# Reshaping a nanobody against the UPF0102 protein E6G48_01205

The surface covered by this nanobody spanned a helix, neighbouring strands and loops of the UPF0102 protein E6G48_01205, from Actinomycetota. Along the helix, hydrophobic leucines lay among positively charged arginines.

Target sequence: MSEARQRLGRAAEALVADSLERRGMRIVARNARTSAVRGEIDLIALDGRALVFVEVKALRAGSVSGPERPAIAVGHRKRQRLRLLALAWLRDHDGSLPPHGALRFDVVGLRLDPGGRAIEWEHLREAC

Starting nanobody: EVQLVESGGGLVQAGGSLRLSCVASGIGNIFIYAAWYRQPPGNERDWVATIFLRSTNYADSVKGRFTVSRDNAKNTLYLQMNSLEPEDTATYYCWDFLGAIWGQGTLVTVSS

This is the structural model for those sequences.
């Protein structure tokens, strides 16, 4: 993964985390890793009684390749992997989880201009 | 490939009890993280109860009255519903997290 794409991803995750907090959600973890499954979960947040696993997808403004909407970039295989990661994370934190009653998977897609400002924003609730 | 089939719904008077079952078929890790939801007539699906490993959680409206449990030998998730109220009238669905699948639902009607 190129350095420029890593910076794009980190900028997008920061914007999403800030937006979720302004909407009253609490960020529980960022870039969460698990003991049993390779990979990371971009954001984990609490939305009332729902524990939400959030995948963040970002595209640059003026990109001529990739999906028309950033949120569409999360395909079936990635969704299944996210569920495995989430389950592994839950097992790692059994006994220390925040109070919650339901799980949810969300996808947030952004398109960023060169200054890091989001010029497109789409939040798909229960997308996975 | 997993399929979920709910059963045990029916008509019951207020104050009564029902036990719902959700039987899973197929292969894989089933009911590690699982839940019951309900959809009252004309409304959206609401979360009812979750079971994860040995932990359970309940919506405030059913806490103390409903109990979720699991029998791994039978690949079955249960919802024991006691002290039923007319507001509990809904189609009840089981849900498996890893399989990302729902059952077809079982109707519970609670009359006054």
């Amino acid at each position: 993964m190129s350095e420029a794409r890593q910076r794009l991803g980190r900028a997008a995750e920061a914007l999403v985390a800030d937006s979720l907090e302004r909407r009253g959600m609490r960020i529980v973890a960022r870039n969460a890793r698990t003991s049993a499954v390779r990979g990371e979960i971009d954001l984990i947040a609490l939305d009332g009684r729902a524990l939400v696993f959030v995948e963040v997808k970002a595209l640059r403004a003026g990109s001529v390749s990739g999906p028309e909407r950033p949120a569409i970039a999360v395909g079936h295989r990635k969704r299944q992997r996210l569920r495995l990661l989430a389950l592994a994370w839950l097992r790692d934190h059994d006994g220390s989880l925040p109070p919650h009653g339901a799980l949810r998977f969300d996808v947030v897609g952004l398109r960023l201009d060169p200054g890091g400002r989001a010029i497109e924003w789409e939040h798909l609730r229960e997308a996975c | 490939e997993v399929q979920l089939v709910e059963s045990g719904g029916g008509l019951v008077q207020a104050g009564g009890s029902l036990r719902l079952s959700c039987v899973a078929s197929g292969i894989g890790n089933i009911f590690i993280y699982a839940a019951w939801y309900r959809q009252p007539p004309g409304n959206e699906r609401d979360w009812v109860a979750t079971i994860f490993l040995r932990s359970t959680n309940y919506a405030d409206s059913v806490k103390g009255r409903f109990t979720v449990s699991r029998d791994n030998a039978k690949n079955t998730l249960y919802l024991q519903m006691n002290s039923l109220e007319p507001e509990d009238t809904a189609t009840y669905y089981c849900w498996d997290f890893l399989g990302a699948i729902w059952g077809q639902g079982t109707l519970v009607t609670v009359s006054s």

Residues are numbered sequentially along each chain, not by an antibody scheme. The target's helix presented Arg83, Leu84, Leu87, Leu90 and Arg91, a strand supplied Leu103 and Phe105, and loops added Arg49, Asp94, His100 and Gly101.

All structures and outcomes here were predicted by computer, and none was measured. Each design was built on and compared with the template, meaning the best design up to that point.

## 1. I32R and Y58F

In the starting nanobody, Ile32 of CDR1 touched target Leu87 and Arg91, while Tyr58 of CDR2 made a backbone hydrogen bond to target Arg49. Replacing both was predicted to improve binding, and this design became the template.

Arg32 sat near the similarly charged target Arg91, and Phe58 had no consistent partner. These contacts did not explain the gain.

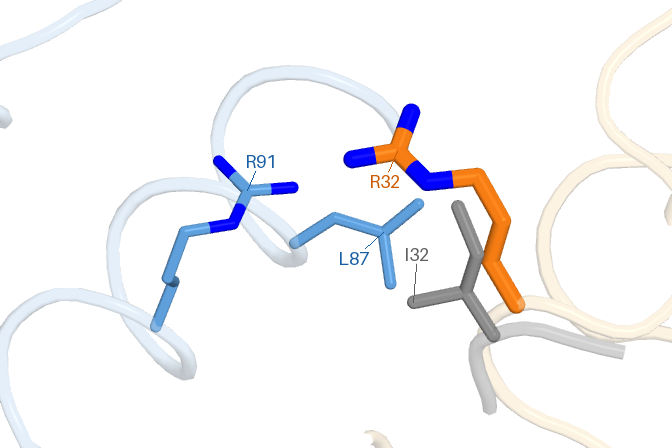
The I32R replacement, with the old side chain in gray, the new one in orange, and target Leu87 and Arg91 in blue. Each close-up shows one of several predicted models, with close polar atoms joined by dashes; the text goes by what most predictions agree on, which may be fewer bonds.

## 2. F52I and F97Q

The binder's Phe52, in CDR2, rested against target Leu90, and its Phe97, in CDR3, met target Arg83, Ala86, Leu87 and Leu103. With both rings replaced, the design was expected to be a far weaker binder.

It could not be placed reliably on the target. Lost aromatic packing was a likely cause, though either replacement could have been responsible.

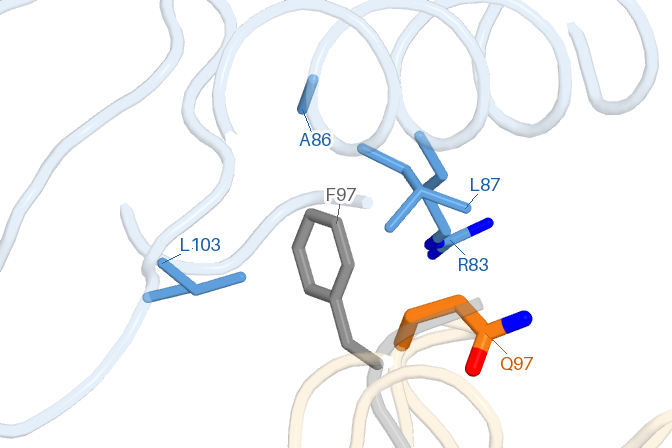
F97Q beside target Arg83, Ala86, Leu87 and Leu103.

## 3. R32K and Y33R

In CDR1, Arg32 lay near target Arg91, while Tyr33 touched target Leu90 and Leu103 and hydrogen-bonded to target His100. The design underperformed the template in silico.

Lys32 still faced a like charge. Arg33 kept the tyrosine's partners and added a hydrogen bond to the target's Gly101 backbone, while binder Asp60 gained a salt bridge with target Arg49. The cost of placing a charge among leucines may have outweighed these additions.

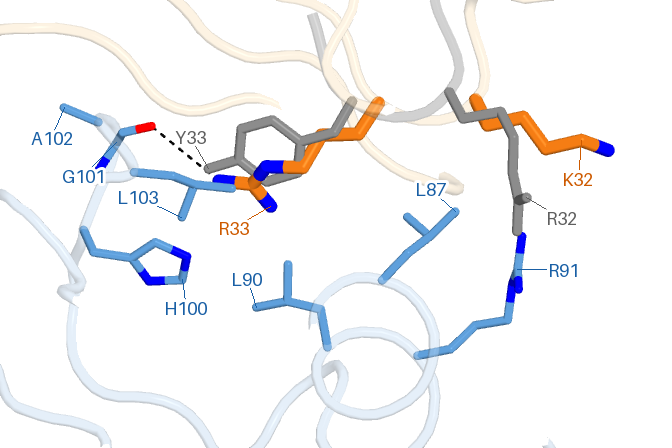
Y33R and R32K with target Leu90, Arg91, His100, Gly101 and Leu103.

## 4. F97H

Histidine replaced the binder's Phe97, which had nestled among target Arg83, Ala86, Leu87 and Leu103. This single replacement was predicted to impair binding severely.

No dependable binding arrangement emerged. A smaller, more polar ring probably suited this largely hydrophobic patch poorly.

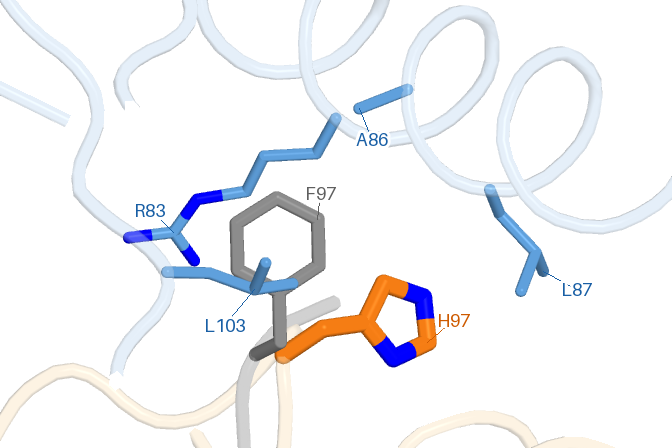
F97H among target Arg83, Ala86, Leu87 and Leu103.

## 5. F52V and L98Y

Binder Phe52 had covered target Leu90, and Leu98 in CDR3 had leaned on target Arg83, Leu84 and Leu87. The design was predicted to bind much more weakly than the template.

Its placement was too uncertain to read contacts from. Valine may have left the target's Leu90 uncovered, or tyrosine may have crowded the helix.

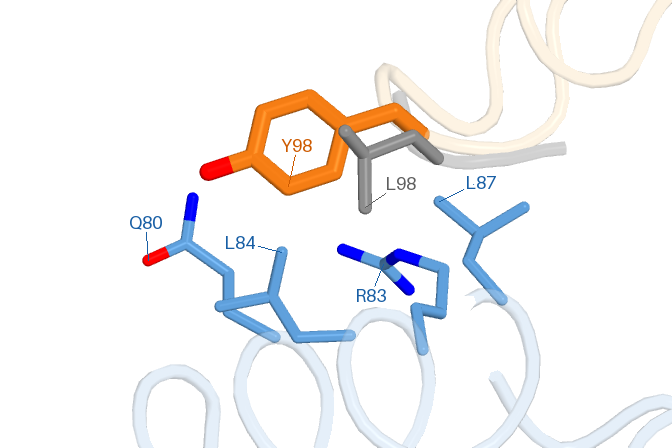
L98Y alongside target Gln80, Arg83, Leu84 and Leu87.

## 6. L53I and L98W

Leu53 in CDR2 had touched target Asp94, and binder Leu98 had met target Arg83, Leu84 and Leu87. Together, the replacements were predicted to impair binding.

Ile53 shifted to target Arg91, while Trp98 kept the leucine's partners and also reached target Gln80. Elsewhere, binder Tyr37 gained a hydrogen bond to the target's Gly101 backbone. The added contacts gave no clear reason for the decline.

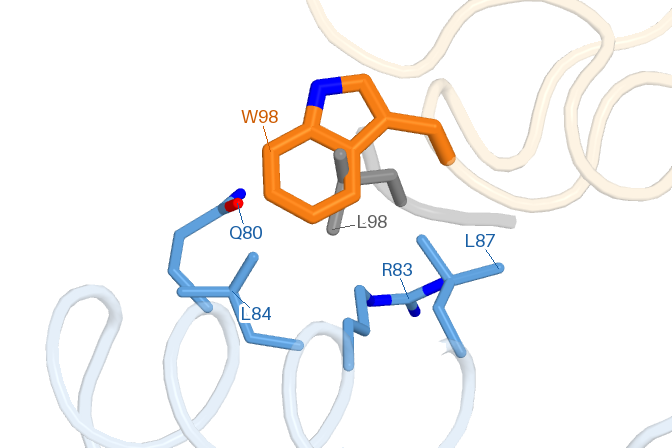
L98W against target Gln80, Arg83, Leu84 and Leu87.

## 7. A100L

The small Ala100 of CDR3, which sat against target Arg83, became leucine. The result underperformed in silico by a wide margin.

The nanobody had no convincing position on the target. There may have been little room beside the target's arginine for more than a methyl group.

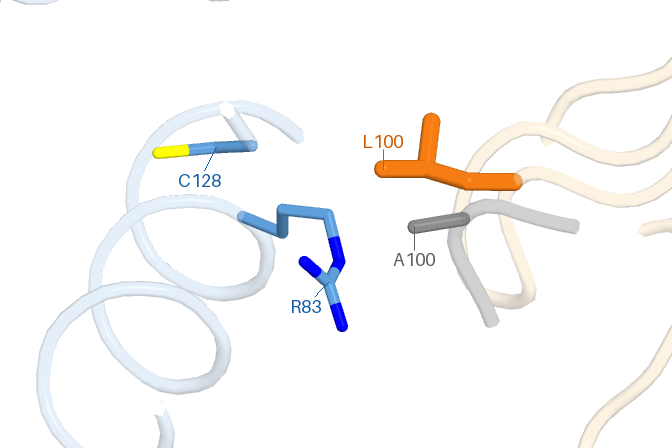
A100L near target Arg83 and Cys128.

## 8. F97W

Tryptophan replaced binder Phe97, whose partners were target Arg83, Ala86, Leu87 and Leu103. The design was predicted to bind more tightly and became the template.

Trp97 kept those partners, extended to target Phe53, Arg104 and Phe105, and hydrogen-bonded with target Arg83, including its backbone. The larger ring probably filled the space between helix and strands more completely. Its NH group also offered a hydrogen bond donor without sacrificing hydrophobic surface, as histidine had done.

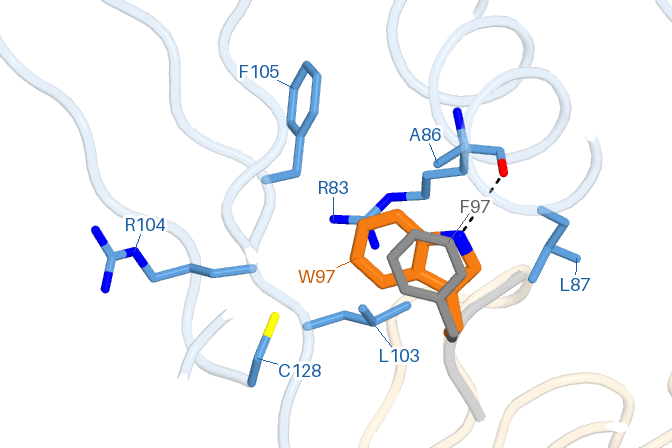
F97W with target Arg83, Ala86, Leu87, Leu103, Arg104 and Phe105.

## 9. L53R and G99R

In the template, Leu53 touched target Arg91 and Asp94, whereas Gly99 of CDR3 had no lasting contact. Making both arginine left predicted binding about the same.

Arg53 formed a salt bridge with target Asp94 but also lay against the positive Arg91, so attraction and repulsion may have cancelled. Arg99 only grazed target Gln80.

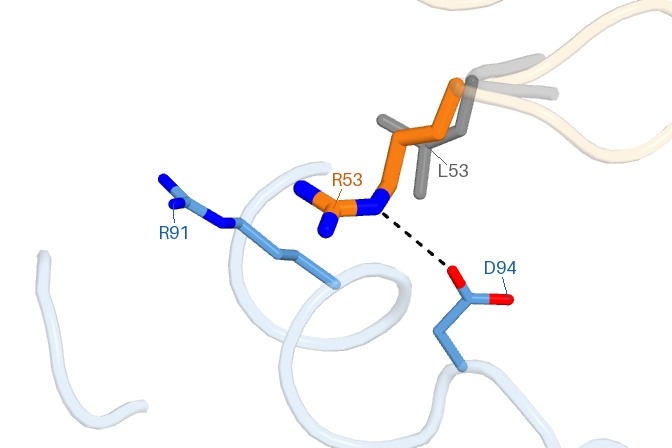
L53R beside target Arg91 and Asp94.

## 10. L53R and L98I

This design replaced binder Leu53, next to target Arg91 and Asp94, and binder Leu98, next to target Arg83, Leu84 and Leu87. It roughly matched the template in silico and was not kept.

Arg53 again met both an opposite and a like charge. Ile98 preserved the leucine's contacts, suggesting that either aliphatic shape fitted.

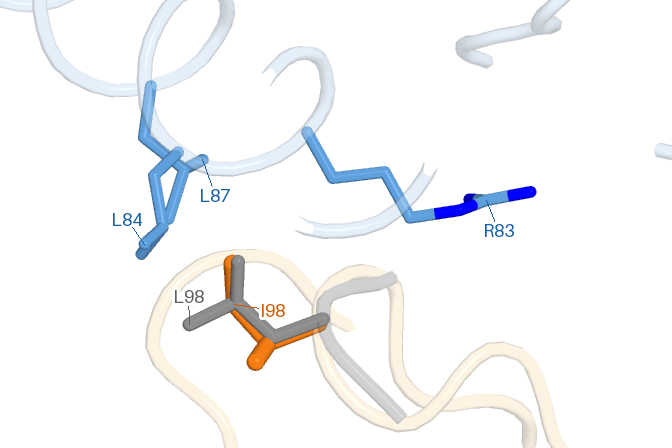
L98I facing target Arg83, Leu84 and Leu87.

## 11. G99R

Binder Gly99, which lacked a regular partner, was replaced on its own. Predicted binding was essentially unchanged, and the template stood.

Arg99 merely brushed target Gln80, so this position probably lay at the fringe of the interface.

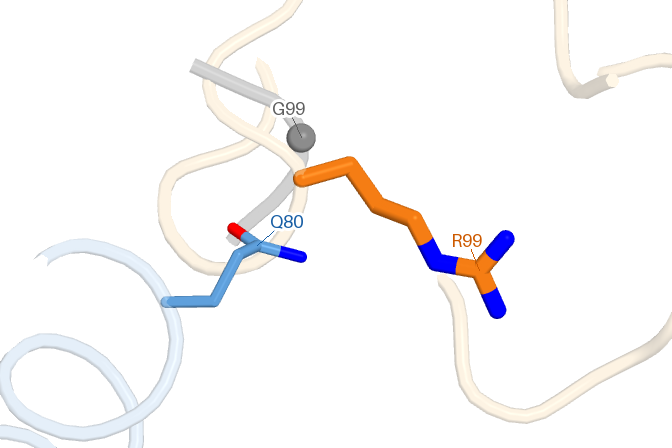
G99R near target Gln80.

## 12. W95Y

Trp95 in CDR3, which touched target Cys128, became tyrosine. The design was expected to bind about as well as the template and was set aside.

Tyr95 retained that contact and hydrogen-bonded to target Arg83, but binder Trp97 lost touch with target Ala86. The gain and loss may have offset each other.

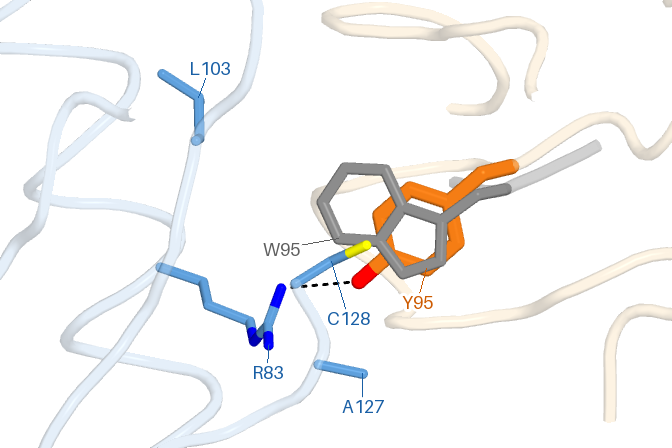
W95Y with target Arg83, Leu103, Ala127 and Cys128.

## 13. R32L and L98Y

Binder Arg32 now rested on target Leu87, and binder Leu98 on target Arg83, Leu84 and Leu87. Replacing both made little difference in silico, and neither replacement was kept.

Leu32 held the same contact, and Tyr98 added target Gln80. This tolerance hinted that F52V had been the main problem in design 5, although the templates differed.

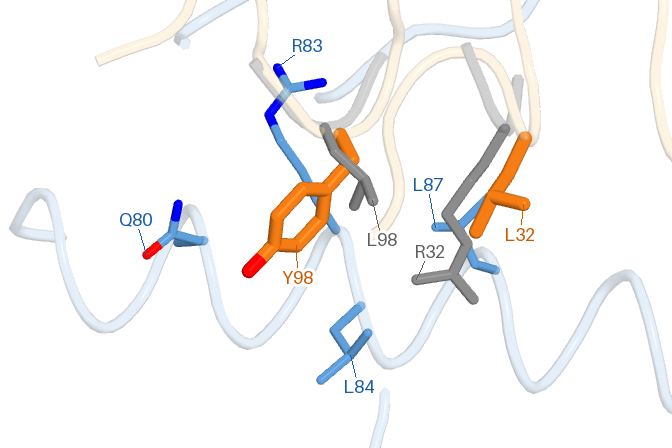
L98Y and R32L along target Gln80, Arg83, Leu84 and Leu87.

## 14. F58S and W97F

Binder Phe58 had only skimmed target Arg49, while Trp97 had bridged the target's helix and strands. With serine and phenylalanine in their places, the design was expected to be a weaker binder.

Ser58 found no stable partner, and Phe97 reached only target Arg83, Ala86 and Leu103. Binder Thr50 lost its hydrogen bond to target Gly101, while binder Asn57 gained one to target His100. Given design 8, losing tryptophan was the likelier cause.

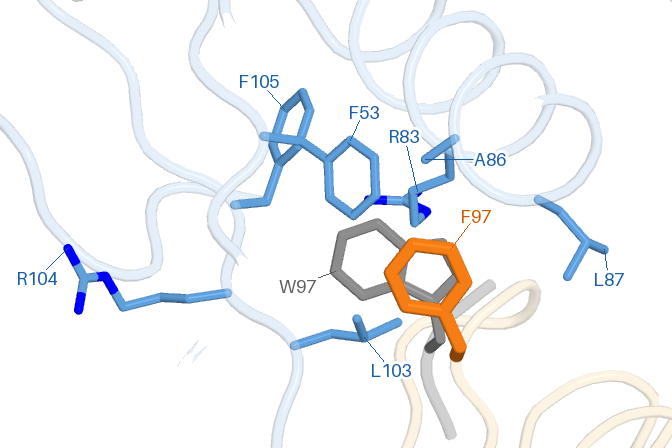
W97F among target Phe53, Arg83, Ala86, Leu87, Leu103 and Phe105.

## 15. Y33A and L53R

Binder Tyr33 had lain against target Leu90 and Leu103, and binder Leu53 against target Arg91 and Asp94. This pair of replacements outperformed the template in silico, and both were carried forward.

Ala33 touched target Leu87, and Arg53 met target Arg91 without its earlier salt bridge. Binder Trp47 lost a hydrogen bond to the target's Gly101 backbone, so the contacts offered no obvious explanation. Because earlier designs with L53R had been neutral, removing the bulky tyrosine may have let the surfaces settle together, but Y33A was never tried alone.

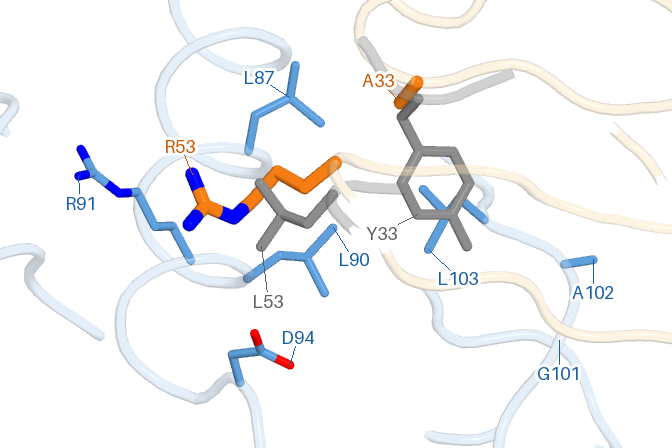
Y33A and L53R with target Leu87, Leu90, Arg91, Asp94 and Leu103.

## 16. L98I

Binder Leu98 touched target Arg83, Leu84 and Leu87, and its backbone now hydrogen-bonded to target Gln80. Isoleucine left predicted binding about level, so leucine stayed.

Ile98 kept the packing without the hydrogen bond, suggesting that this bond contributed little.

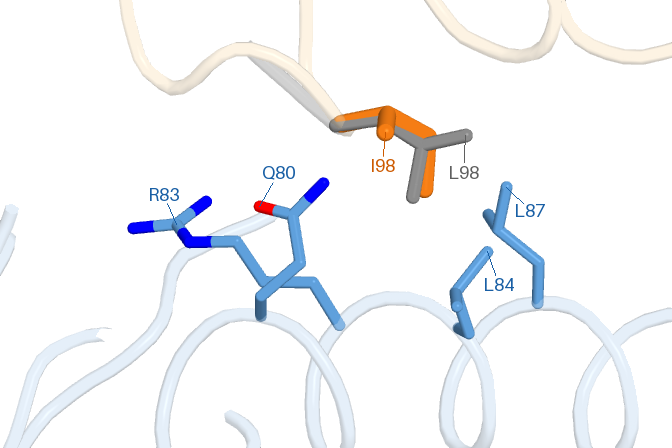
L98I beside target Gln80, Arg83, Leu84 and Leu87.

## What this target wants from a binder

Design 15 was the best overall, carrying I32R, Y33A, L53R, Y58F and F97W. Its interface was modelled with confidence, and it was predicted to bind far more tightly than the starting nanobody.

Final nanobody: EVQLVESGGGLVQAGGSLRLSCVASGIGNIFRAAAWYRQPPGNERDWVATIFRRSTNFADSVKGRFTVSRDNAKNTLYLQMNSLEPEDTATYYCWDWLGAIWGQGTLVTVSS

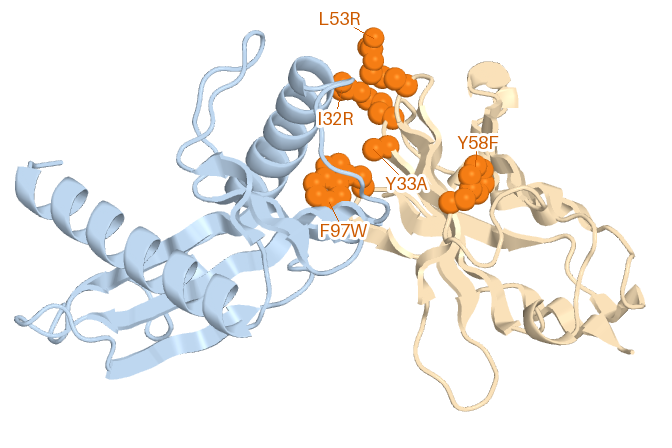
The final complex, with the target in pale blue, the binder in pale orange, and side chains that differ from the start as orange spheres.

Most clearly, the predictions favored a large aromatic side chain at binder position 97, where tryptophan reached from target Arg83 and Leu87 to Leu103 and Phe105. Beside it, they favored leucine or isoleucine at 98 and a small residue at 100. Binder Phe52, over target Leu87, Leu90 and Arg91, appeared worth keeping, although it was never replaced alone. Binder Trp47, Thr50 and Asp60 completed the interface around target Arg49 and Gly101.

Alanine at binder position 33 was favored in combination with arginine at 53, while positions 32, 95 and 99 tolerated some variation. The predictions argued against smaller polar residues at 97, leucine at 100, and the combinations that put arginine at 33 or tryptophan at 98. Extra contacts alone were a poor guide, since several designs gained them with no improvement in predicted binding.